Designing a minibinder for an HPt domain

A phenylalanine, flanked by leucines on a helical face, marks the site on this target, an HPt domain-containing protein from Planctomycetota. The binder is a 65-residue minibinder with two helices. All structures and binding effects here are computed, and only experiments could confirm them.

Target: MEFNINPNHQQQPTNRLVSTYSGDPEIHDLVVEFVREMPHRVRLANEAFMRGDRLRLQFWAHQMHGGAGGYGFLEISKKAAILEKTISTNQPLENIFQALLVVTNLCERASAN

Starting binder: SEDIEDLLELLIQAIRLYNEMIEFVKESEDDPNDSDIEKLFERFAEIKKYVFKVVKELIARLAKQ

Co-folded model of the target and the binder:
């Protein structure tokens, strides 16, 4: 069964999440590159979830926690840490799924400017 | 409202994941084992529950506008 409410669901979200380093010319290109990789990172998280690969999803959350924090995406870093903890404390699948949705939604909203 | 926009964005994300899961099944091996199939169905079920819950919440909030 497929749900396709909006055929253009790939549109840019209206509530953009801008890096705290958006005005820093020395790291701006790195922030741009991090944001450009974000859709691929989200696909990897979703794939780990779909496969039931608990350790891979936990590692993904750990890396996103550190990486997003380092590039000035503090809310993404915070929600990634929550996802990591949700997995490491063996919470029900429902909790893991909801934490995954929260962090990947923020990842899709990330912007360098 | 910001709350309604947040719920819509989460709903869209859940539907995107659902479609990715369908695509994953279409591209998968011809003979998945029973354990892999059960894991996939559990995840489909959780996504469907979440989508239903969010739609009900959206309707409730829109009725209060």
């Amino acid at each position: 069964m497929e749900f396709n409410i909006n055929p253009n669901h790939q549109q840019q979200p209206t509530n953009r999440l801008v890096s705290t380093y958006s005005g820093d010319p020395e790291i701006h290109d790195l922030v741009v590159e991090f944001v450009r990789e974000m859709p691929h990172r989200v696909r990897l998280a979703n794939e780990a979830f779909m496969r039931g690969d608990r350790l891979r999803l936990q590692f993904w959350a750990h890396q996103m926690h550190g990486g997003a924090g380092g590039y000035g995406f503090l809310e993404i870093s915070k929600k990634a840490a929550i996802l990591e903890k949700t997995i490491s404390t063996n919470q029900p699948l429902e909790n893991i799924f909801q934490a995954l949705l929260v962090v990947t939604n923020l990842c899709e909203r990330a912007s360098a400017n | 409202s910001e709350d309604i926009e947040d719920l819509l964005e989460l709903l869209i994300q859940a539907i995107r994941l659902y479609n990715e899961m369908i695509e994953f099944v279409k591209e998968s091996e011809d003979d998945p084992n029973d354990s892999d199939i059960e894991k996939l169905f559990e995840r489909f079920a959780e996504i469907k529950k979440y989508v239903f819950k969010v739609v009900k919440e959206l309707i409730a909030r829109l009725a209060k506008q």

Each variant is made from the best design so far and compared with it. Changes are always in the binder, and target residues are identified as such.

Q: Binder I12 grazes target H9, while R16 packs on it and forms a salt bridge with target E108. What affinity change is expected for I12L/R16Y?

A: None to speak of. L12 makes no steady contact, and Y16 only brushes target N46 and E108. The salt bridge seems dispensable, and the starting design stays.

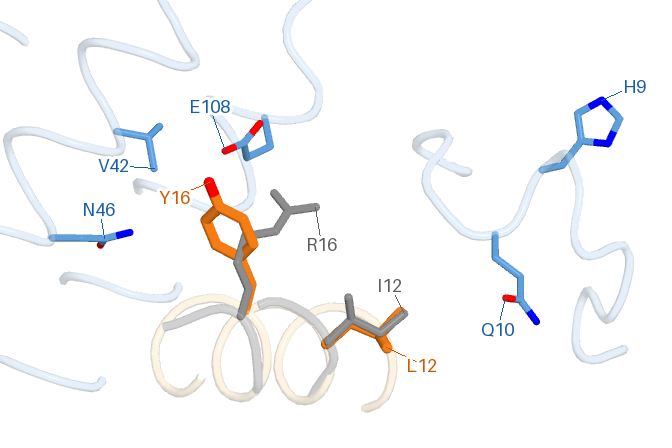
I12L/R16Y near target H9, N46 and E108, with old side chains gray, new ones orange and target residues blue. Only one of the repeated predictions is pictured each time, with dashes for its possible hydrogen bonds; some don't hold up in repeat predictions, and the text doesn't count them.

Q: Binder D6 has no steady contact, while R43 hydrogen-bonds to the backbone of target F49 and packs on target F49, M50 and L93. Is D6N/R43L predicted to be the better binder?

A: No, it is predicted far worse, with no reliable binding arrangement. Leucine cannot make arginine's side-chain hydrogen bond, a plausible cause, though D6N may contribute.

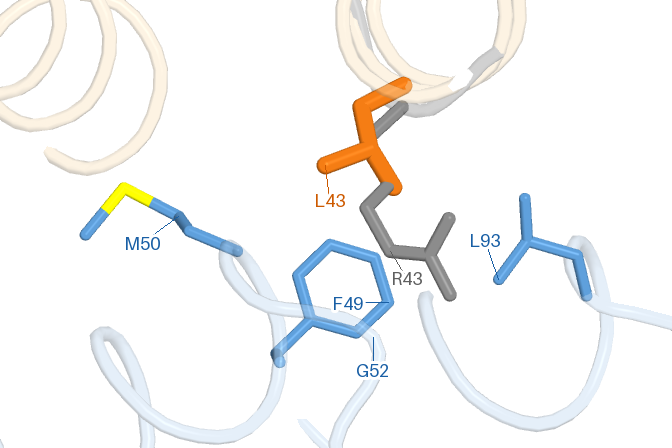
R43L beside target F49, M50 and L93.

Q: Binder L10 and Q13 pack on target L101, and Q13 also touches target N105 and hydrogen-bonds to T104. Does L10S/Q13N weaken or strengthen the predicted grip?

A: It weakens it, and the placement becomes uncertain. Both side chains shrink, probably leaving target L101 less covered.

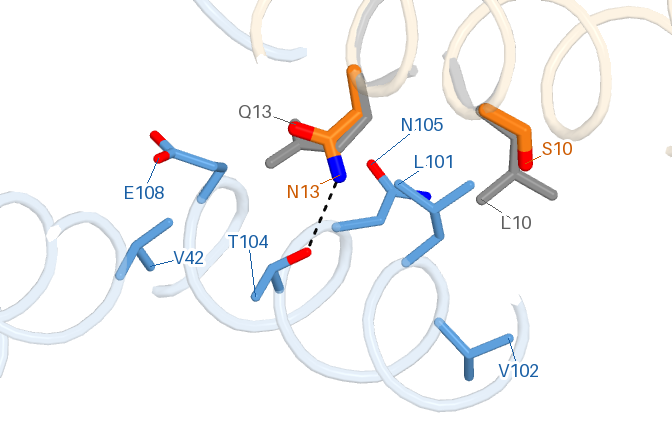
L10S/Q13N near target L101, T104 and N105.

Q: Binder K48, on the second helix, has no steady target contact. Where does K48V stand in predicted binding?

A: Level with the best design so far, so it is not kept. V48 makes no contact either, which probably explains the tie, although binder D6 now touches target I5.

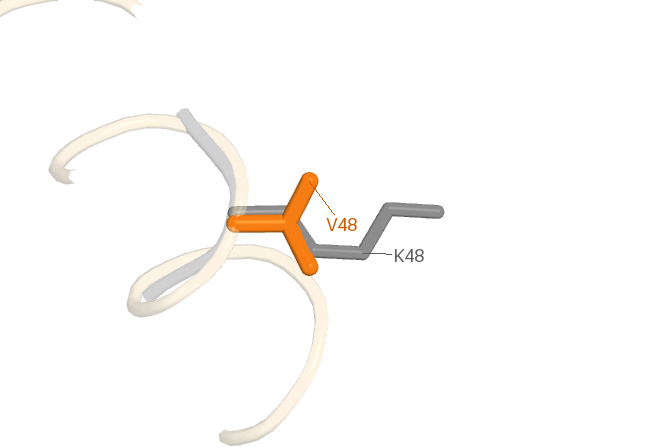
K48V, with the old binder laid onto the new pose and no target residue close enough to draw.

Q: Binder F24 packs on target M50 and R51. Would F24D be expected to bind less well?

A: Yes, far less well, and the model cannot place it confidently. Aspartate might seem a partner for the target's arginine, but it probably cannot replace a broad ring lying against methionine.

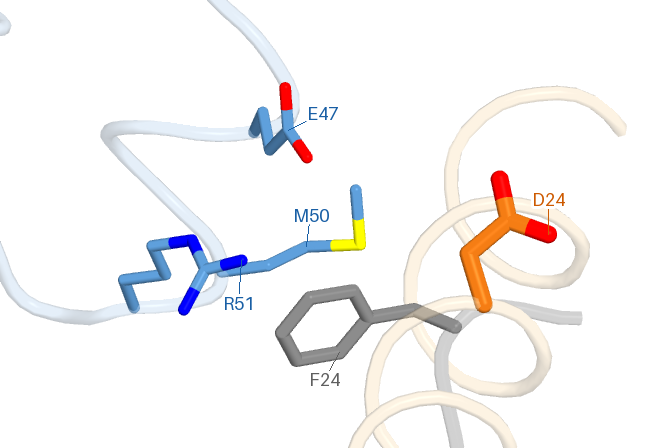
F24D overlaid on the earlier pose, near target E47, M50 and R51.

Q: Binder R43 lies on target F49, M50 and L93 and hydrogen-bonds to the F49 backbone. Is R43E expected to keep, gain or lose binding?

A: It is likely to lose a great deal, and no dependable pose emerges. This lone change shows that the position matters. Glutamate is shorter and cannot donate a hydrogen bond to a backbone carbonyl, which may be why.

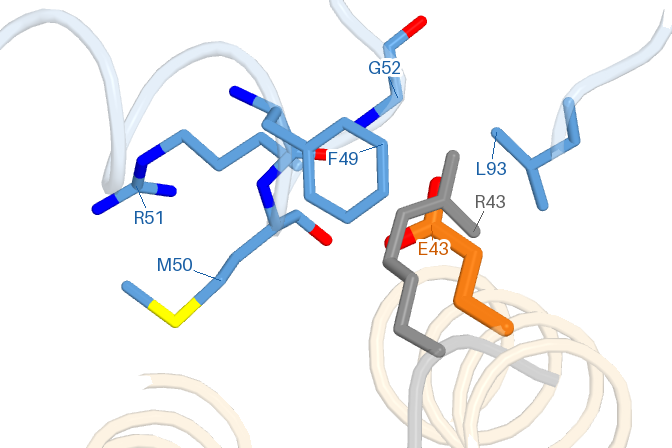
R43E beside target F49, M50 and L93.

Q: Binder F24 rests on target M50 and R51, and E46 packs on target L93 and E94, close to the latter's like charge. What affinity change is expected for F24R/E46K?

A: A large decrease, with the placement unresolved. Lysine should relieve the repulsion, but any benefit is probably swamped by trading the ring at 24 for a positive charge beside target R51.

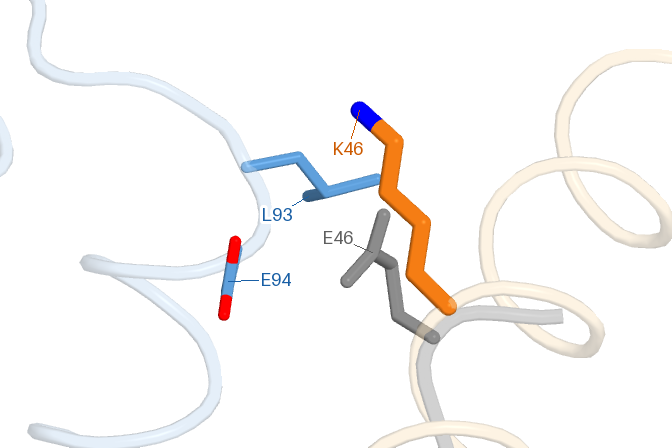
E46K overlaid on the earlier pose, near target L93 and E94.

Q: Binder E9 forms a salt bridge with target R109, and E20 hydrogen-bonds to target N46. Is E9K/E20R predicted to bind better?

A: No, worse, and without a trustworthy pose. Lysine facing target R109 may turn attraction into repulsion, but the two charge reversals cannot be judged separately.

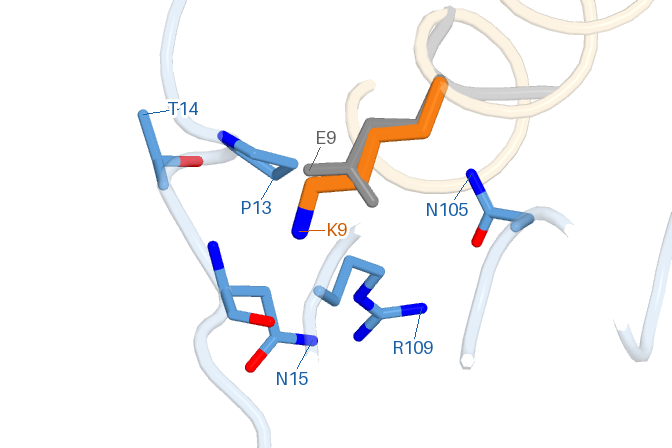
E9K overlaid on the earlier pose, near target N105 and R109.

Q: Binder F24 and R43 both touch target M50, and R43 bonds to the backbone of target F49. Does F24L/R43K weaken or strengthen the modelled grip?

A: It weakens it greatly, leaving no convincing arrangement. Both changes are conservative, so hydrophobicity and charge alone seem insufficient. The flat ring, the guanidinium group or both may be needed.

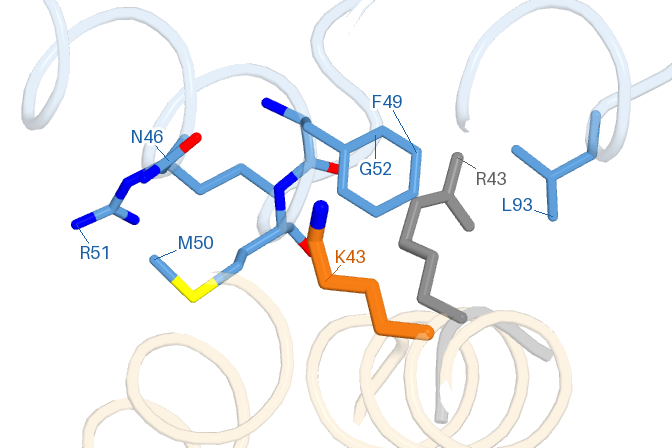
R43K overlaid on the earlier pose, near target F49, M50 and L93.

Q: Binder E9 pairs with target R109, and L17, midway along the first helix, packs on target N46, F49 and F97. Where does E9D/L17F stand in predicted binding?

A: Far ahead, and both changes carry forward. D9 keeps the salt bridge, while F17 keeps leucine's partners and adds target M50. The pose shifts, bringing binder F24 onto target E47, giving R43 a hydrogen bond to the target's M50 backbone and moving E46 away from target E94. A larger ring filling this hydrophobic patch is the likely reason, though L17F is not tested alone.

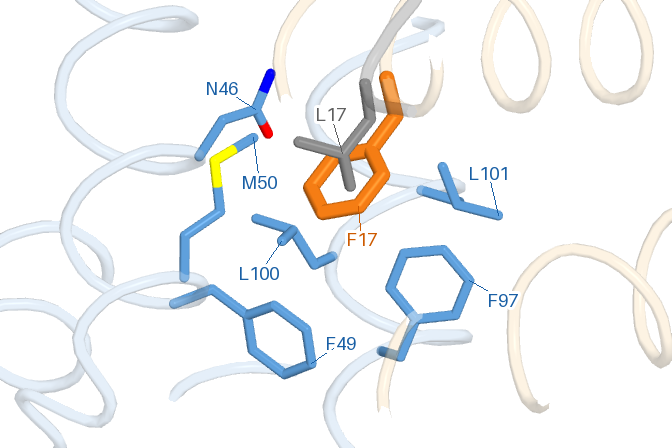
L17F among target N46, F49, M50 and F97.

Q: Binder L10 now packs on target L101 and V102, and V55 has no steady contact. Would L10F/V55G be expected to bind less well?

A: Yes. F10 touches target Q98 and L101, G55 touches nothing, and the shifted binder loses hydrogen bonds to target N46 and M50. The bulkier ring may displace the binder, or glycine may loosen its second helix.

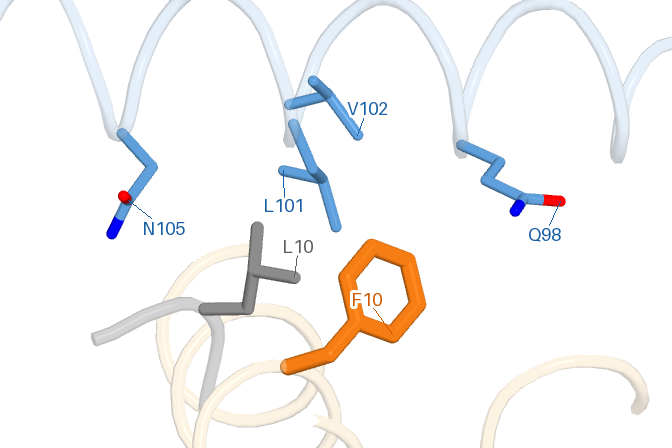
L10F near target Q98, L101 and V102.

Q: Binder Y18 has no steady target contact in the best design so far. Is Y18K expected to keep, gain or lose binding?

A: It is likely to lose much of it. K18 makes no steady contact either, yet the pose shifts, breaking the salt bridge to target R109 and forming one to E108. The contacts do not explain so large a loss. Tyrosine may support the binder's own fold.

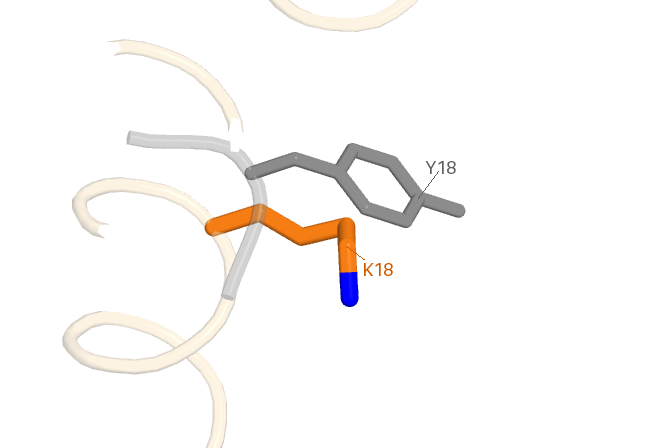
Y18K, with the old binder laid onto the new pose and no target residue close enough to draw.

Q: Binder F17 packs on target N46, F49, M50 and F97, and R43 hydrogen-bonds to the backbone of target F49 and M50. What affinity change is expected for F17D/R43A?

A: A large decrease, with no credible pose. Aspartate brings charge to a hydrophobic patch and alanine gives up the hydrogen bonds, so either could be responsible.

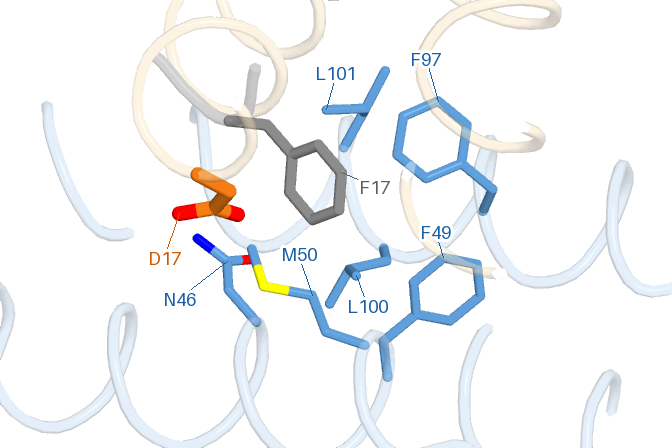
F17D overlaid on the earlier pose, near target F49, M50 and F97.

Q: Binder Y50, on the second helix, packs on target L93 and E94. Is Y50K predicted to be the better binder?

A: No, far worse, and its position on the target is uncertain. Lysine could in principle pair with target E94, but the ring's broad packing surface appears to matter more.

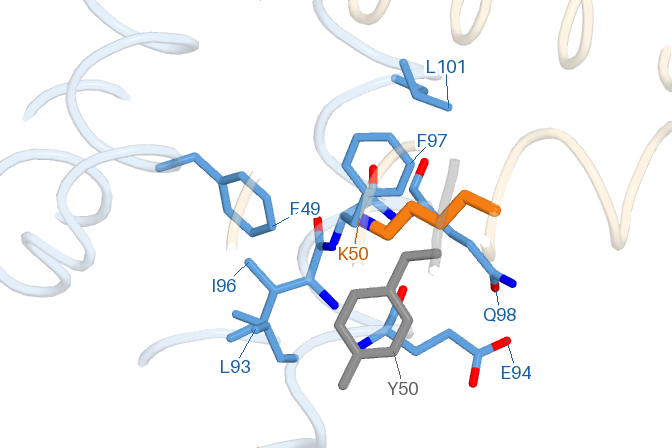
Y50K overlaid on the earlier pose, near target L93, E94 and F97.

Q: Binder A14 just grazes target L101, and E46 packs on target L93. Does A14G/E46R weaken or strengthen the predicted grip?

A: It weakens it, and the binder docks differently. R46 forms a salt bridge with target D29, hydrogen-bonds to the E26 backbone and packs on L30, while G14 brushes target G66. These contacts apparently do not make up for the original fit, and glycine may also destabilize the first helix.

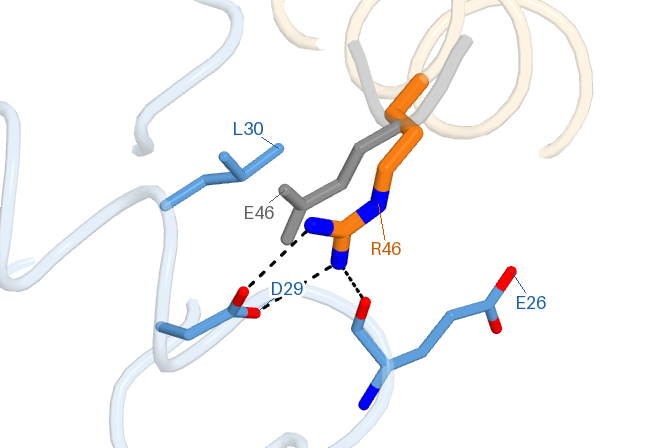
E46R near target E26, D29 and L30, with the old binder laid onto the new pose.

Q: Binder I15 has no steady contact, while Y50 rests on target L93 and E94. Where does I15R/Y50K stand in predicted binding?

A: Far behind, with no settled pose. Y50K alone does similar damage, so I15R offers no evident rescue, and its own effect is unknown.

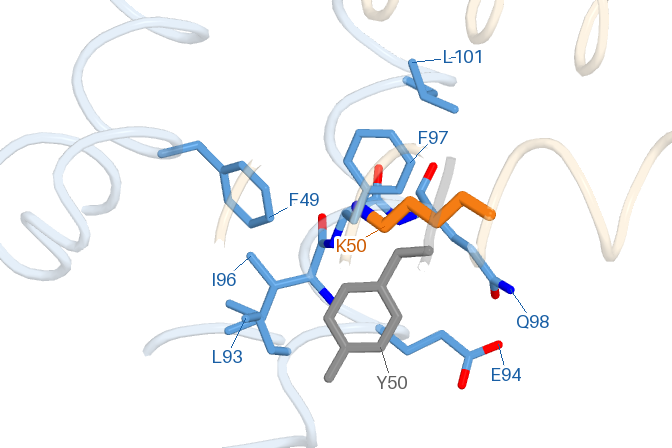
Y50K overlaid on the earlier pose, beside target L93, E94 and F97.

Q: Binder Q13 hydrogen-bonds to target T104 and packs on target T104 and N105. Would Q13L be expected to bind less well?

A: No, it is predicted to bind better, and the change is kept. L13 packs on target L101 and N105. The pose shifts, giving up the salt bridge to target R109 and the hydrogen bond to N46. Nonpolar packing on target L101 seems to outweigh these polar contacts.

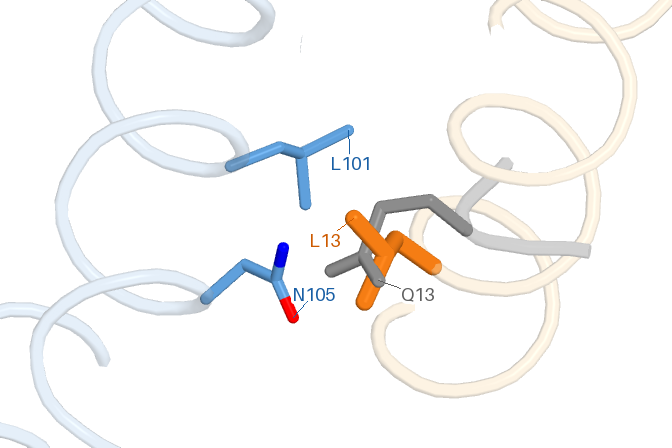
Q13L beside target L101 and N105, with the old binder laid onto the new pose.

Q: Binder L40 lightly touches target M50, and I47 packs on target F97. Is L40T/I47V expected to keep, gain or lose binding?

A: It is likely to gain, and both changes are kept. T40 hydrogen-bonds to the backbone of target M50, V47 packs on target F49 and F97, and binder K39 and R43 reach target G52. Smaller side chains may let the second helix sit closer, though neither change can take sole credit.

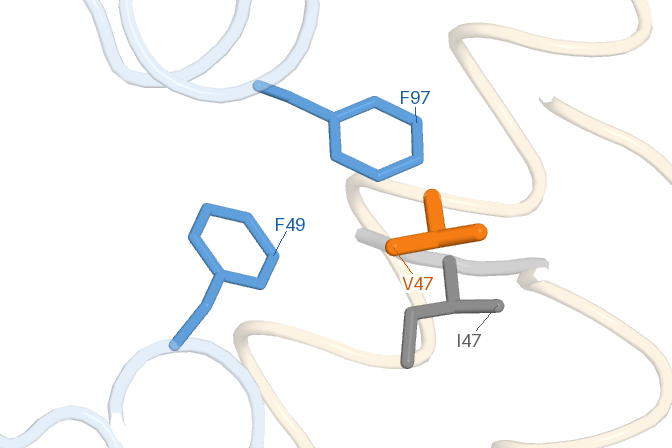
I47V beside target F49 and F97.

This last variant is the best overall. It carries E9D/Q13L/L17F/L40T/I47V and is predicted to bind far better than the start, with a confidently modelled interface.

Final binder: SEDIEDLLDLLILAIRFYNEMIEFVKESEDDPNDSDIEKTFERFAEVKKYVFKVVKELIARLAKQ

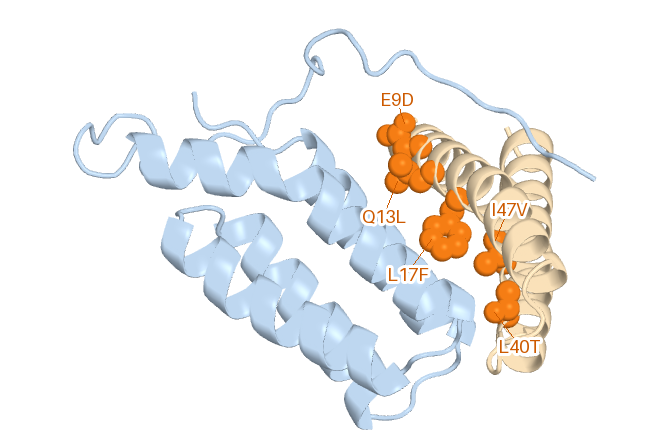
The final complex, with the target pale blue, the binder pale orange and side chains that differ from the start as orange spheres.

The predictions favor a binder that covers the hydrophobic surface of target F49, M50, F97 and L101. On the binder's first helix, that means phenylalanine at 17 in the middle, leucines at 10 and 13 over target L101, and an aromatic ring at 24 against target M50 and R51. On the second, they favor tyrosine at 50 along target E94, F97 and Q98, and arginine at 43 bonding to the backbone of target F49. Threonine at 40 and valine at 47 help as a pair.

Salt bridges to target E108 and R109 appear less important than this packing. The predictions argue against replacing the rings at 17, 24 or 50 with charged side chains, against substituting R43, and probably against glycine within the helices. They also favor keeping binder Y18, even though it makes no steady contact in the final complex.